The target is PTS lactose/cellobiose transporter subunit IIA from Lentilactobacillus.

Target sequence: MKDAELNQISMTMLSQAGKAKKNIQEALVVMEQSEADADRVAEYLGNAHEALVEAHKAQNRAIKHSDTLTYSLLFTHAQDTLMNTEEGLFLVQHFIKIINNKLK

Starting nanobody, numbered sequentially along the chain: QVQLQESGGGLVQAGGSLRLSCAASGSDFWILSMGWYRQAPGKQRELVAAIKNGVRKDYANSVKGRFTISRDNAANTVYLQMNSLKPEDTAVYYCNVQEYRFGEGEYDYWGQGTQVTVSS

Co-folded model of the target and the binder:
Amino acid sequence: MKDAELNQISMTMLSQAGKAKKNIQEALVVMEQSEADADRVAEYLGNAHEALVEAHKAQNRAIKHSDTLTYSLLFTHAQDTLMNTEEGLFLVQHFIKIINNKLK
Amino acid sequence: QVQLQESGGGLVQAGGSLRLSCAASGSDFWILSMGWYRQAPGKQRELVAAIKNGVRKDYANSVKGRFTISRDNAANTVYLQMNSLKPEDTAVYYCNVQEYRFGEGEYDYWGQGTQVTVSS
Repeated sequence: MKDAELNQISMTMLSQAGKAKKNIQEALVVMEQSEADADRVAEYLGNAHEALVEAHKAQNRAIKHSDTLTYSLLFTHAQDTLMNTEEGLFLVQHFIKIINNKLK
Repeated sequence: QVQLQESGGGLVQAGGSLRLSCAASGSDFWILSMGWYRQAPGKQRELVAAIKNGVRKDYANSVKGRFTISRDNAANTVYLQMNSLKPEDTAVYYCNVQEYRFGEGEYDYWGQGTQVTVSS
């Protein structure tokens, strides 16, 4: 795999992870309101998932050539960013379920 | 593993109505999309209607105004209300669910299909 292609993949992963983080934040901001709009929360969380789907597609292009892949600090950072974003979304979704079951 | 339960197909006269339902269970993750595709003999499978991100509805042009998709988020169930049915709506209707799986991204699940037959 060419270094330029791996850099493009890495930048795509970072961009999509950033989009997902922004949408998670927006969902949380909506939930902080006393009259939270559940449809807006669902839309923001859905946008976050769609961004992470695109990030995973980009990562899979690199992993497909793993036997020829050279070490890249940028790609490693992109993988770390993708995984921590995913963990954040996973936790937010479960906390939403807990809140809805315990406090409503 | 997502399990899909489809119901509501059958034989109906032109101008009639049917309601399809599809319940998804066993998901530990986020449901990205729920909807319906159909395949008539000798044709490719085509989108009929889908709800994306729980809120965004997409319809095939051939069914707009006649079909309505809806979702019960609490039950992870999607419904397709099919009104003003025509013989050209005859097909096998397949439920499709797209799940986001942690660590993997998107994953597609398909129902076994439900026959809808519209007689003239």

All structures and outcomes here are computational predictions, and none comes from an experiment.

What happens when the starting binder receives p.Asn53Val in CDR2 and p.Tyr100Gln in CDR3?

Result: The variant ranks lower, and the starting design remains the baseline. Asn53 hydrogen-bonds to target Glu50, which valine's side chain cannot do. Tyr100 lies against target His49, Leu52 and Val53 and hydrogen-bonds to His56 and Glu86. With both replaced, the binder cannot be placed reliably.

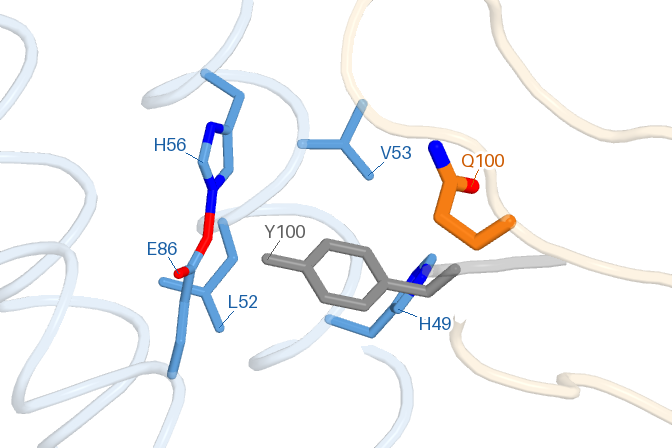
p.Tyr100Gln near target His49, His56 and Glu86, with the old side chain gray, the new one orange and target residues blue. Here and below, any dashes link polar atoms that lie close in one sampled model; a bond that most other predictions lack is treated as absent in the text.

How do p.Gly103Arg and p.Glu104Ile, both in CDR3, fare?

Result: The modelled interface improves greatly, and this becomes the baseline. Arg103 keeps glycine's backbone hydrogen bond to target Glu86 and adds a salt bridge to it. Ile104, like its predecessor, only grazes target His56 and Glu86, but a negative charge is gone. Both substitutions plausibly suit this acidic patch. Binder Leu32 also gains contact with target Val53.

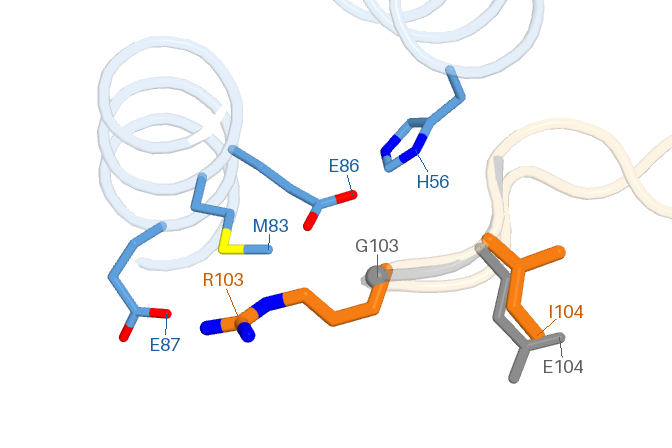
p.Gly103Arg and p.Glu104Ile near target His56, Met83, Glu86 and Glu87.

What follows from p.Val55Leu in CDR2 with p.Glu106Ala in CDR3?

Result: This variant ranks higher and takes over as the baseline. Val55 makes no consistent contact in the previous baseline, whereas the longer leucine reaches target Asp39, Ala42 and Glu43. Ala106 still meets target Val53 but gives up a salt bridge to Lys57. Leucine's reach may outweigh that loss.

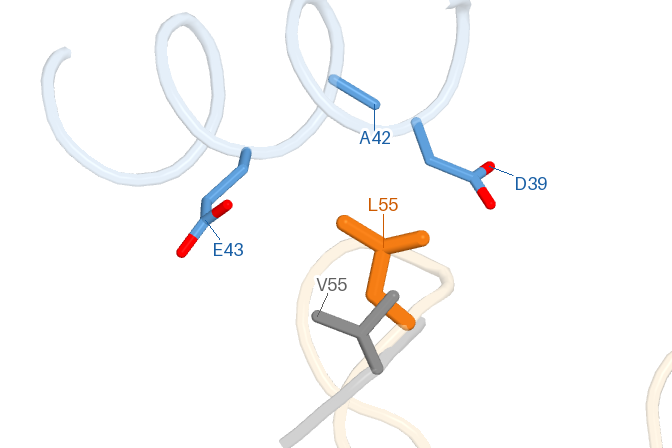
p.Val55Leu near target Asp39, Ala42 and Glu43.

What comes of p.Phe29Ile in CDR1 with p.Phe102Tyr in CDR3?

Result: The modelled interface deteriorates sharply, so the baseline stays. Ile29 loses phenylalanine's contact with target Phe90, while Tyr102 gains a hydrogen bond to Glu87. The binder shifts, and its Trp30 leaves target Gly46 and His49. New contacts, including a salt bridge from binder Asp28 to target Lys97, apparently do not compensate.

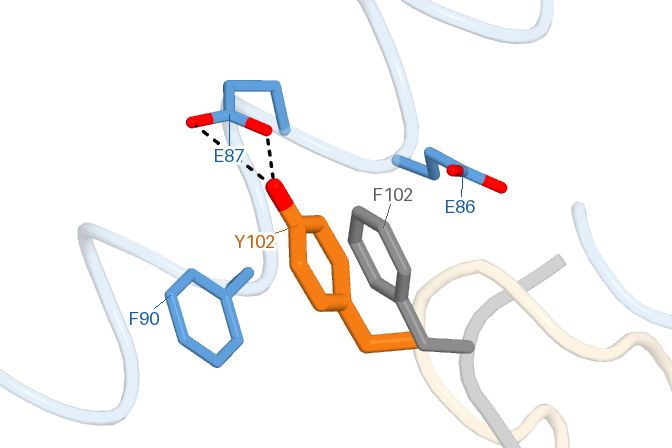
p.Phe102Tyr near target Glu86, Glu87 and Phe90.

How does the binder respond to p.Asn53Gly with p.Tyr100Ser?

Result: It ranks far lower, leaving the baseline in place. No dependable binding arrangement emerges. Glycine has no side chain to offer target Glu50, and serine's hydroxyl probably cannot reach where tyrosine's does.

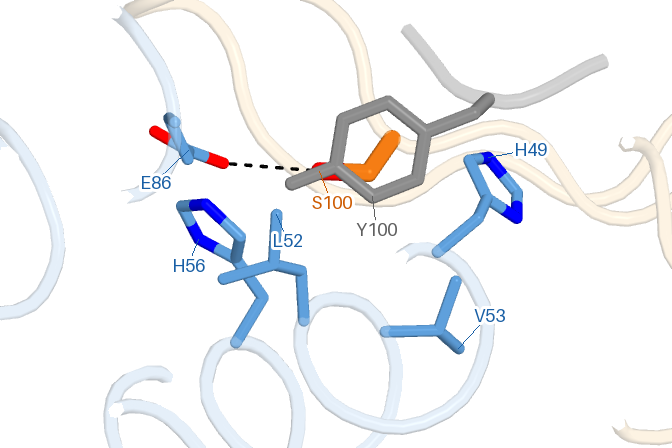
p.Tyr100Ser near target His49, Leu52, Val53, His56 and Glu86.

What about p.Asp28Asn in CDR1 with p.Arg101Ile and p.Phe102Asn in CDR3?

Result: The modelled interface improves, and all three substitutions enter the baseline. Asn28 only brushes target Phe90 and His94, and Ile101 loses arginine's faint touch on Glu86. Asn102 keeps target Glu86 and Phe90 but no longer meets Glu87. These contacts do not explain the gain.

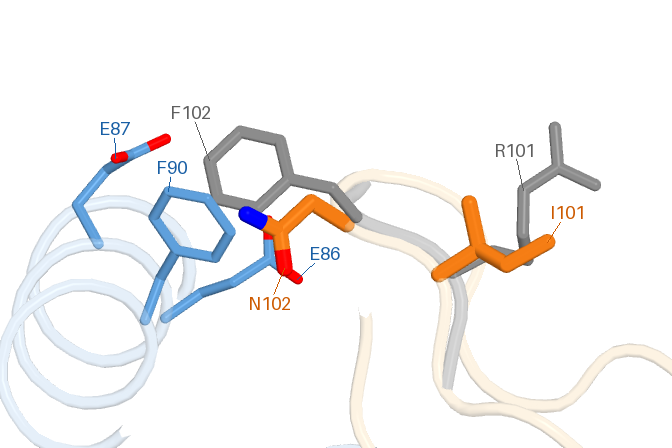
p.Phe102Asn and p.Arg101Ile near target Glu86, Glu87 and Phe90.

Where do p.Asn28Tyr, p.Asn53Tyr and p.Asn102His leave the design?

Result: It falls far below the baseline, which is retained. Tyr28 settles against target Phe90 as binder Phe29 loses that contact, and His102 hydrogen-bonds to target Glu87. Tyr53 trades target Gly46 and Glu50 for Ala42, while binder Trp30 loses Ala42 and Gly46. The added rings may displace useful neighbours.

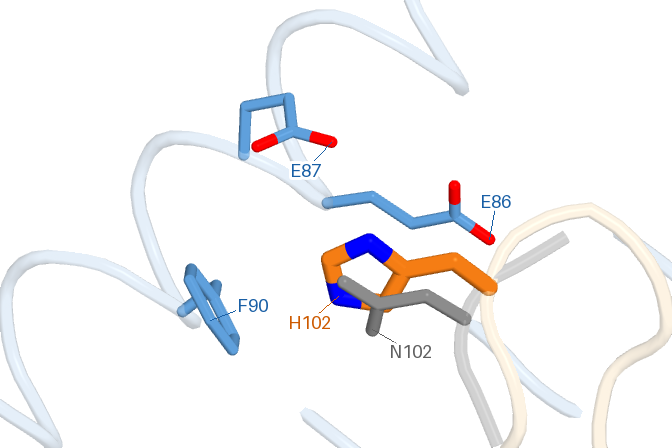
p.Asn102His near target Glu86, Glu87 and Phe90.

What is the effect of p.Phe29Tyr with p.Arg103Tyr?

Result: The variant ranks lower and is set aside. Tyr29 leaves target Phe90 and only skims Gln93. Tyr103 keeps arginine's contact with target Met83 and backbone bond to Glu86, adding a hydrogen bond to Glu87. The cost could lie in the lost ring contact or the lost positive charge.

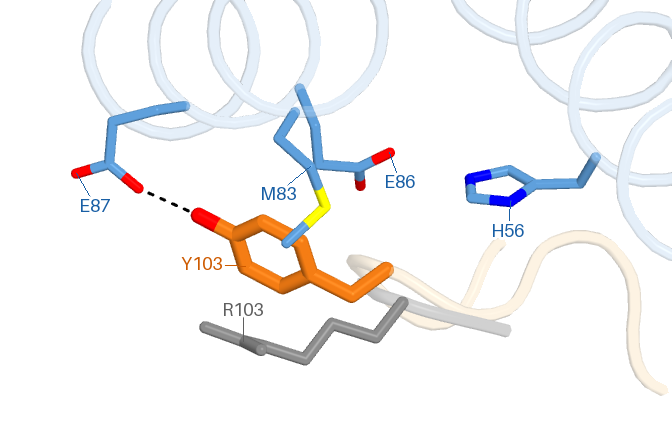
p.Arg103Tyr near target Met83, Glu86 and Glu87.

How do p.Phe29Ile and p.Leu32Ile, both in CDR1, compare with the baseline?

Result: They rank much lower and are dropped. Ile29 again misses target Phe90, and Ile32 keeps His49 but loses Val53. Binder Trp30 also comes away from target Ala42, Leu45 and Gly46. All these side chains are hydrophobic, suggesting that this loop needs the right shapes too.

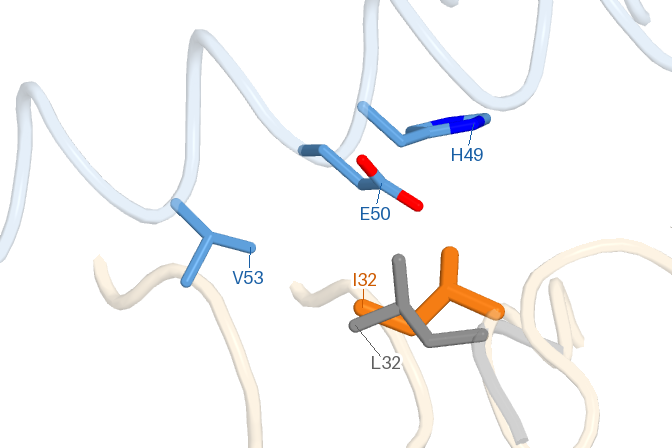
p.Leu32Ile near target His49, Glu50 and Val53.

What do p.Trp30Tyr in CDR1 and p.Asn102Leu in CDR3 do?

Result: The modelled interface deteriorates, and the baseline holds. Trp30 spreads across target Ala42, Leu45, Gly46 and His49, whereas the smaller tyrosine meets His49 and Gln93. Leu102 has the same partners as asparagine, so reduced coverage of the helix is the likelier cause.

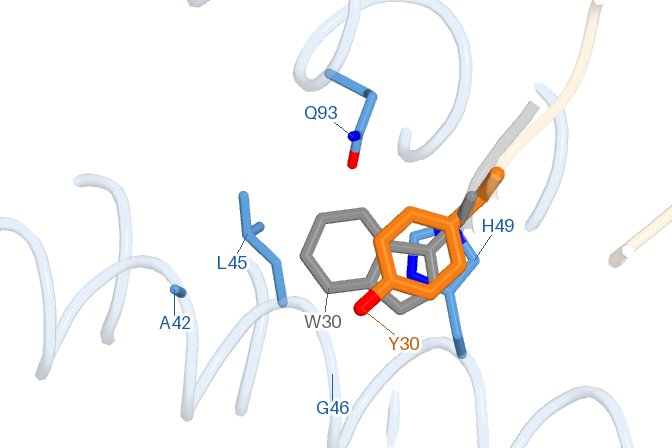
p.Trp30Tyr near target Ala42, Leu45, Gly46, His49 and Gln93.

What happens with p.Leu32Asn, p.Asn53Lys and p.Arg103Tyr, spread over the three loops?

Result: The design ranks far lower and is not kept. Its position on the target becomes uncertain. Asn32 puts a polar group where leucine met target Val53, Lys53 may be too long for the spot beside Gly46, and Tyr103 removes a positive charge near Glu86.

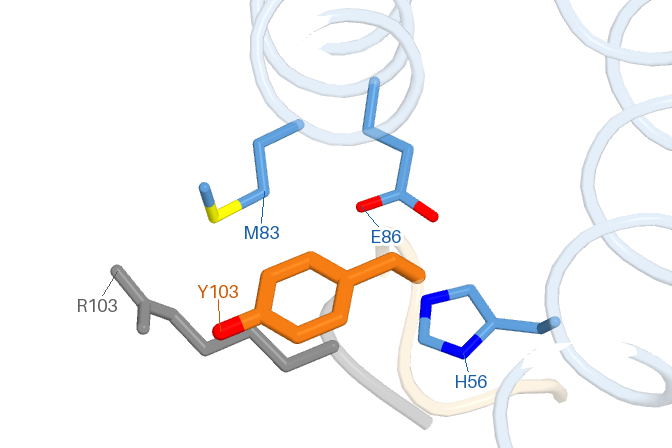
p.Arg103Tyr near target His56, Met83 and Glu86.

How does p.Phe29Pro in CDR1 fare alongside p.Gly105Asp in CDR3?

Result: A steep deterioration of the modelled interface leaves the baseline unchanged. The binder has no reliable placement. Proline removes the aromatic partner of target Phe90 and constrains the backbone. Gly105 only grazes target His56, but its flexibility may help CDR3 turn.

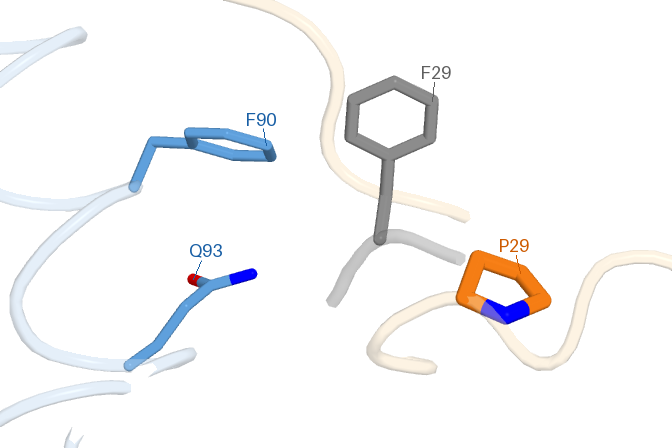
p.Phe29Pro near target Phe90 and Gln93, with the variant laid onto the earlier design's pose.

What results from p.Asn102Arg with p.Gly105Tyr?

Result: This pair ranks far below the baseline and is discarded. The complex cannot be modelled with confidence. Arginine might seem suited to target Glu86, but both substitutions add bulk to CDR3, which may not fit.

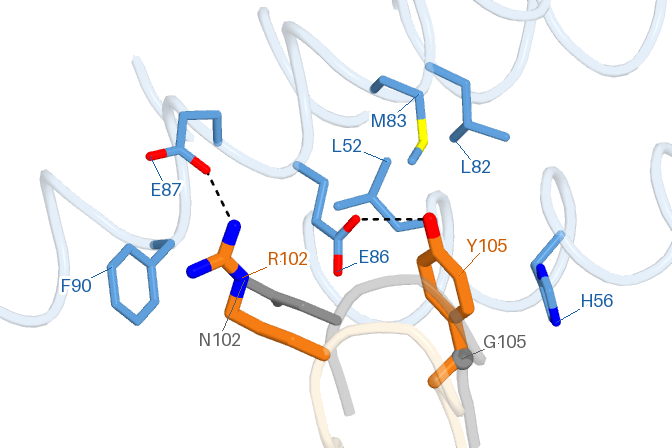
p.Asn102Arg and p.Gly105Tyr near target His56, Glu86, Glu87 and Phe90.

What does p.Tyr100His do in combination with p.Gly105Asp?

Result: The variant ranks much lower, so the baseline stands. No clear binding mode appears. Histidine is aromatic but shorter than tyrosine and may fail to link target His56 and Glu86. Losing Gly105 could also be responsible.

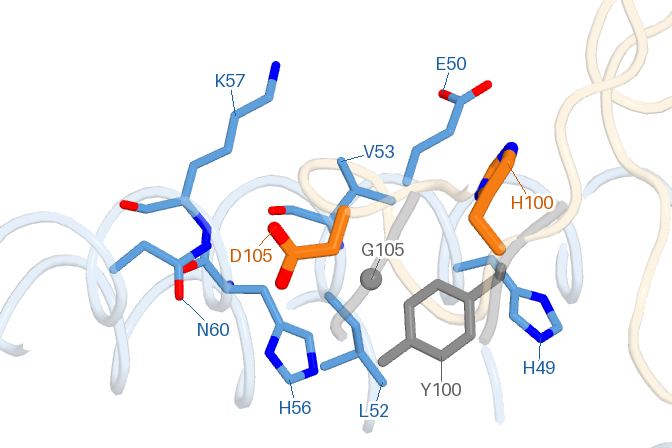
p.Tyr100His and p.Gly105Asp near target His49, Val53 and His56, with the variant laid onto the earlier design's pose.

How does the design take p.Trp30Tyr, p.Leu32Tyr and p.Ile104Glu?

Result: The modelled interface deteriorates badly, and none is adopted. The binder's placement is unresolved. Tyr30 offers a smaller ring, Tyr32 may crowd target His49 and Val53, and Glu104 restores a negative charge near the acidic patch.

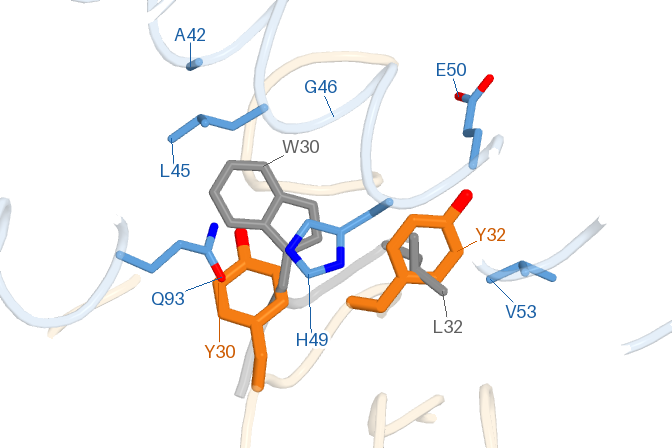
p.Trp30Tyr and p.Leu32Tyr near target Leu45, His49 and Val53.

What is the outcome of p.Arg56Ser in CDR2 with p.Tyr100Ile?

Result: Ranking far lower, this variant does not replace the baseline. It yields no trustworthy complex. Serine cannot form arginine's salt bridge to target Glu50, and isoleucine lacks tyrosine's ring and hydroxyl. Either loss could matter.

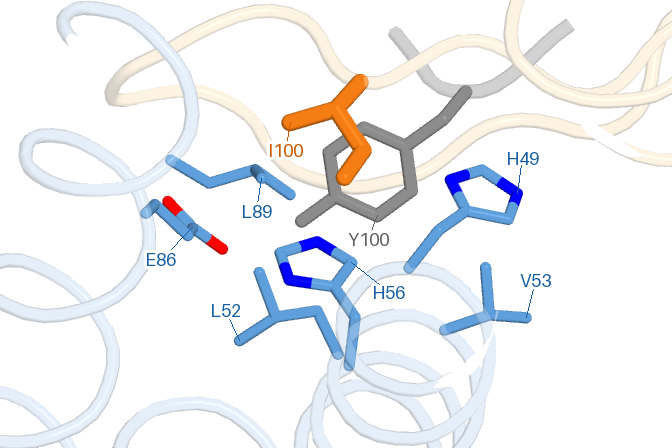
p.Tyr100Ile near target His49, Leu52, Val53, His56 and Glu86.

What if p.Trp30Tyr is paired with p.Asn102Phe?

Result: The pair ranks lower, and the baseline continues. Phe102, the original residue, regains target Glu87, but Tyr30 again loses Ala42, Leu45 and Gly46. Binder Phe29 also parts from target Phe90, so a weakened CDR1 fit is a plausible cause.

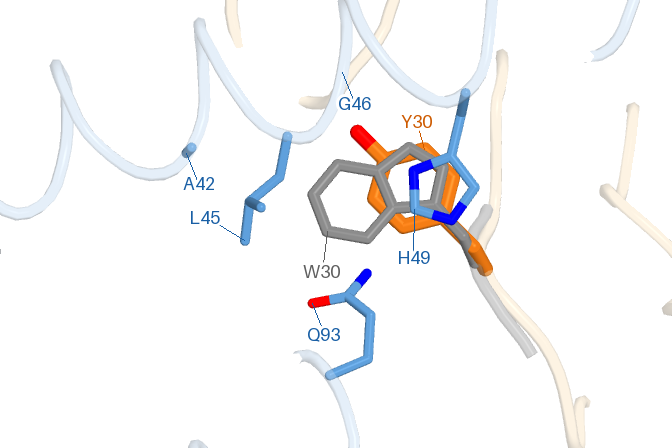
p.Trp30Tyr near target Ala42, Leu45, Gly46, His49 and Gln93.

How do p.Asn102Asp and p.Gly105Ser perform?

Result: The modelled interface deteriorates greatly, and both are left behind. No convincing placement is found. Asp102 brings negative charge toward target Glu86 and Glu87, inviting repulsion, and even serine may restrict the turn at binder position 105.

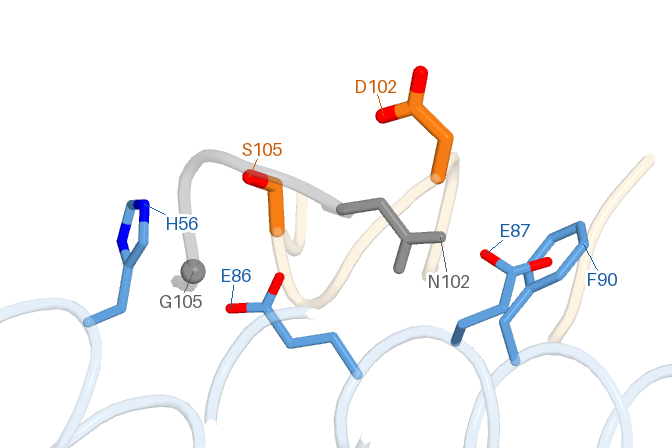
p.Asn102Asp and p.Gly105Ser near target His56, Glu86, Glu87 and Phe90.

What does p.Trp30Tyr give with p.Ile104Arg?

Result: This variant ranks lower, and the baseline is kept. Arg104 merely brushes target His56, as isoleucine does. Tyr30 again meets only target His49 and Gln93, a recurring pattern that points to tryptophan's broader ring as the better fit.

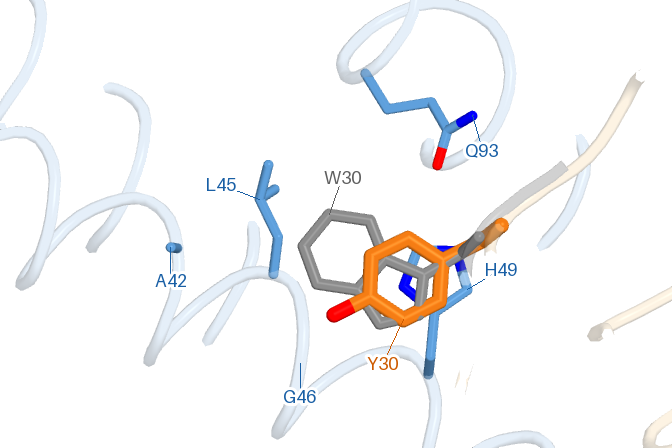
p.Trp30Tyr near target Ala42, Leu45, Gly46, His49 and Gln93.

The best design carries p.Asp28Asn, p.Val55Leu, p.Arg101Ile, p.Phe102Asn, p.Gly103Arg, p.Glu104Ile and p.Glu106Ala. It ranks far higher than the start, and its interface is predicted with confidence.

Final sequence: QVQLQESGGGLVQAGGSLRLSCAASGSNFWILSMGWYRQAPGKQRELVAAIKNGLRKDYANSVKGRFTISRDNAANTVYLQMNSLKPEDTAVYYCNVQEYINRIGAYDYWGQGTQVTVSS

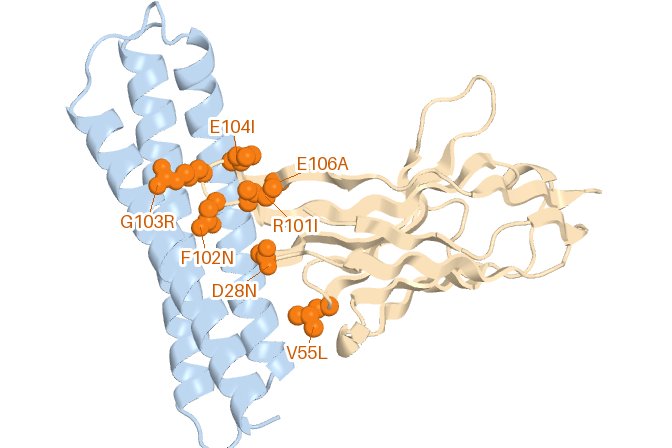
The final complex, with the target pale blue, the binder pale orange and side chains that differ from the start as orange spheres.

Because substitutions always came in groups, the role of each position is an inference. On this helical surface, the predictions favor binder Tyr100 at the centre, its ring against target His49, Leu52 and Val53, with hydrogen bonds to His56 and Glu86. In CDR1 they favor Phe29 against target Phe90, a broad Trp30 across Ala42, Leu45, Gly46 and His49, and Leu32 reaching Val53. In CDR2, a compact, polar Asn53 and a positive Arg56 engage target Glu50, while Leu55 extends to Asp39, Ala42 and Glu43.

Around target Met83, Glu86 and Phe90, the predictions favor a neutral Asn102 and a positive Arg103, with uncharged residues at binder positions 104 and 106 and glycine kept at 105. They disfavor replacing binder Phe29, Trp30, Leu32, Asn53 or Tyr100, adding acidic side chains to CDR3, and gaining a hydrogen bond to target Glu87 at the expense of the CDR1 contacts.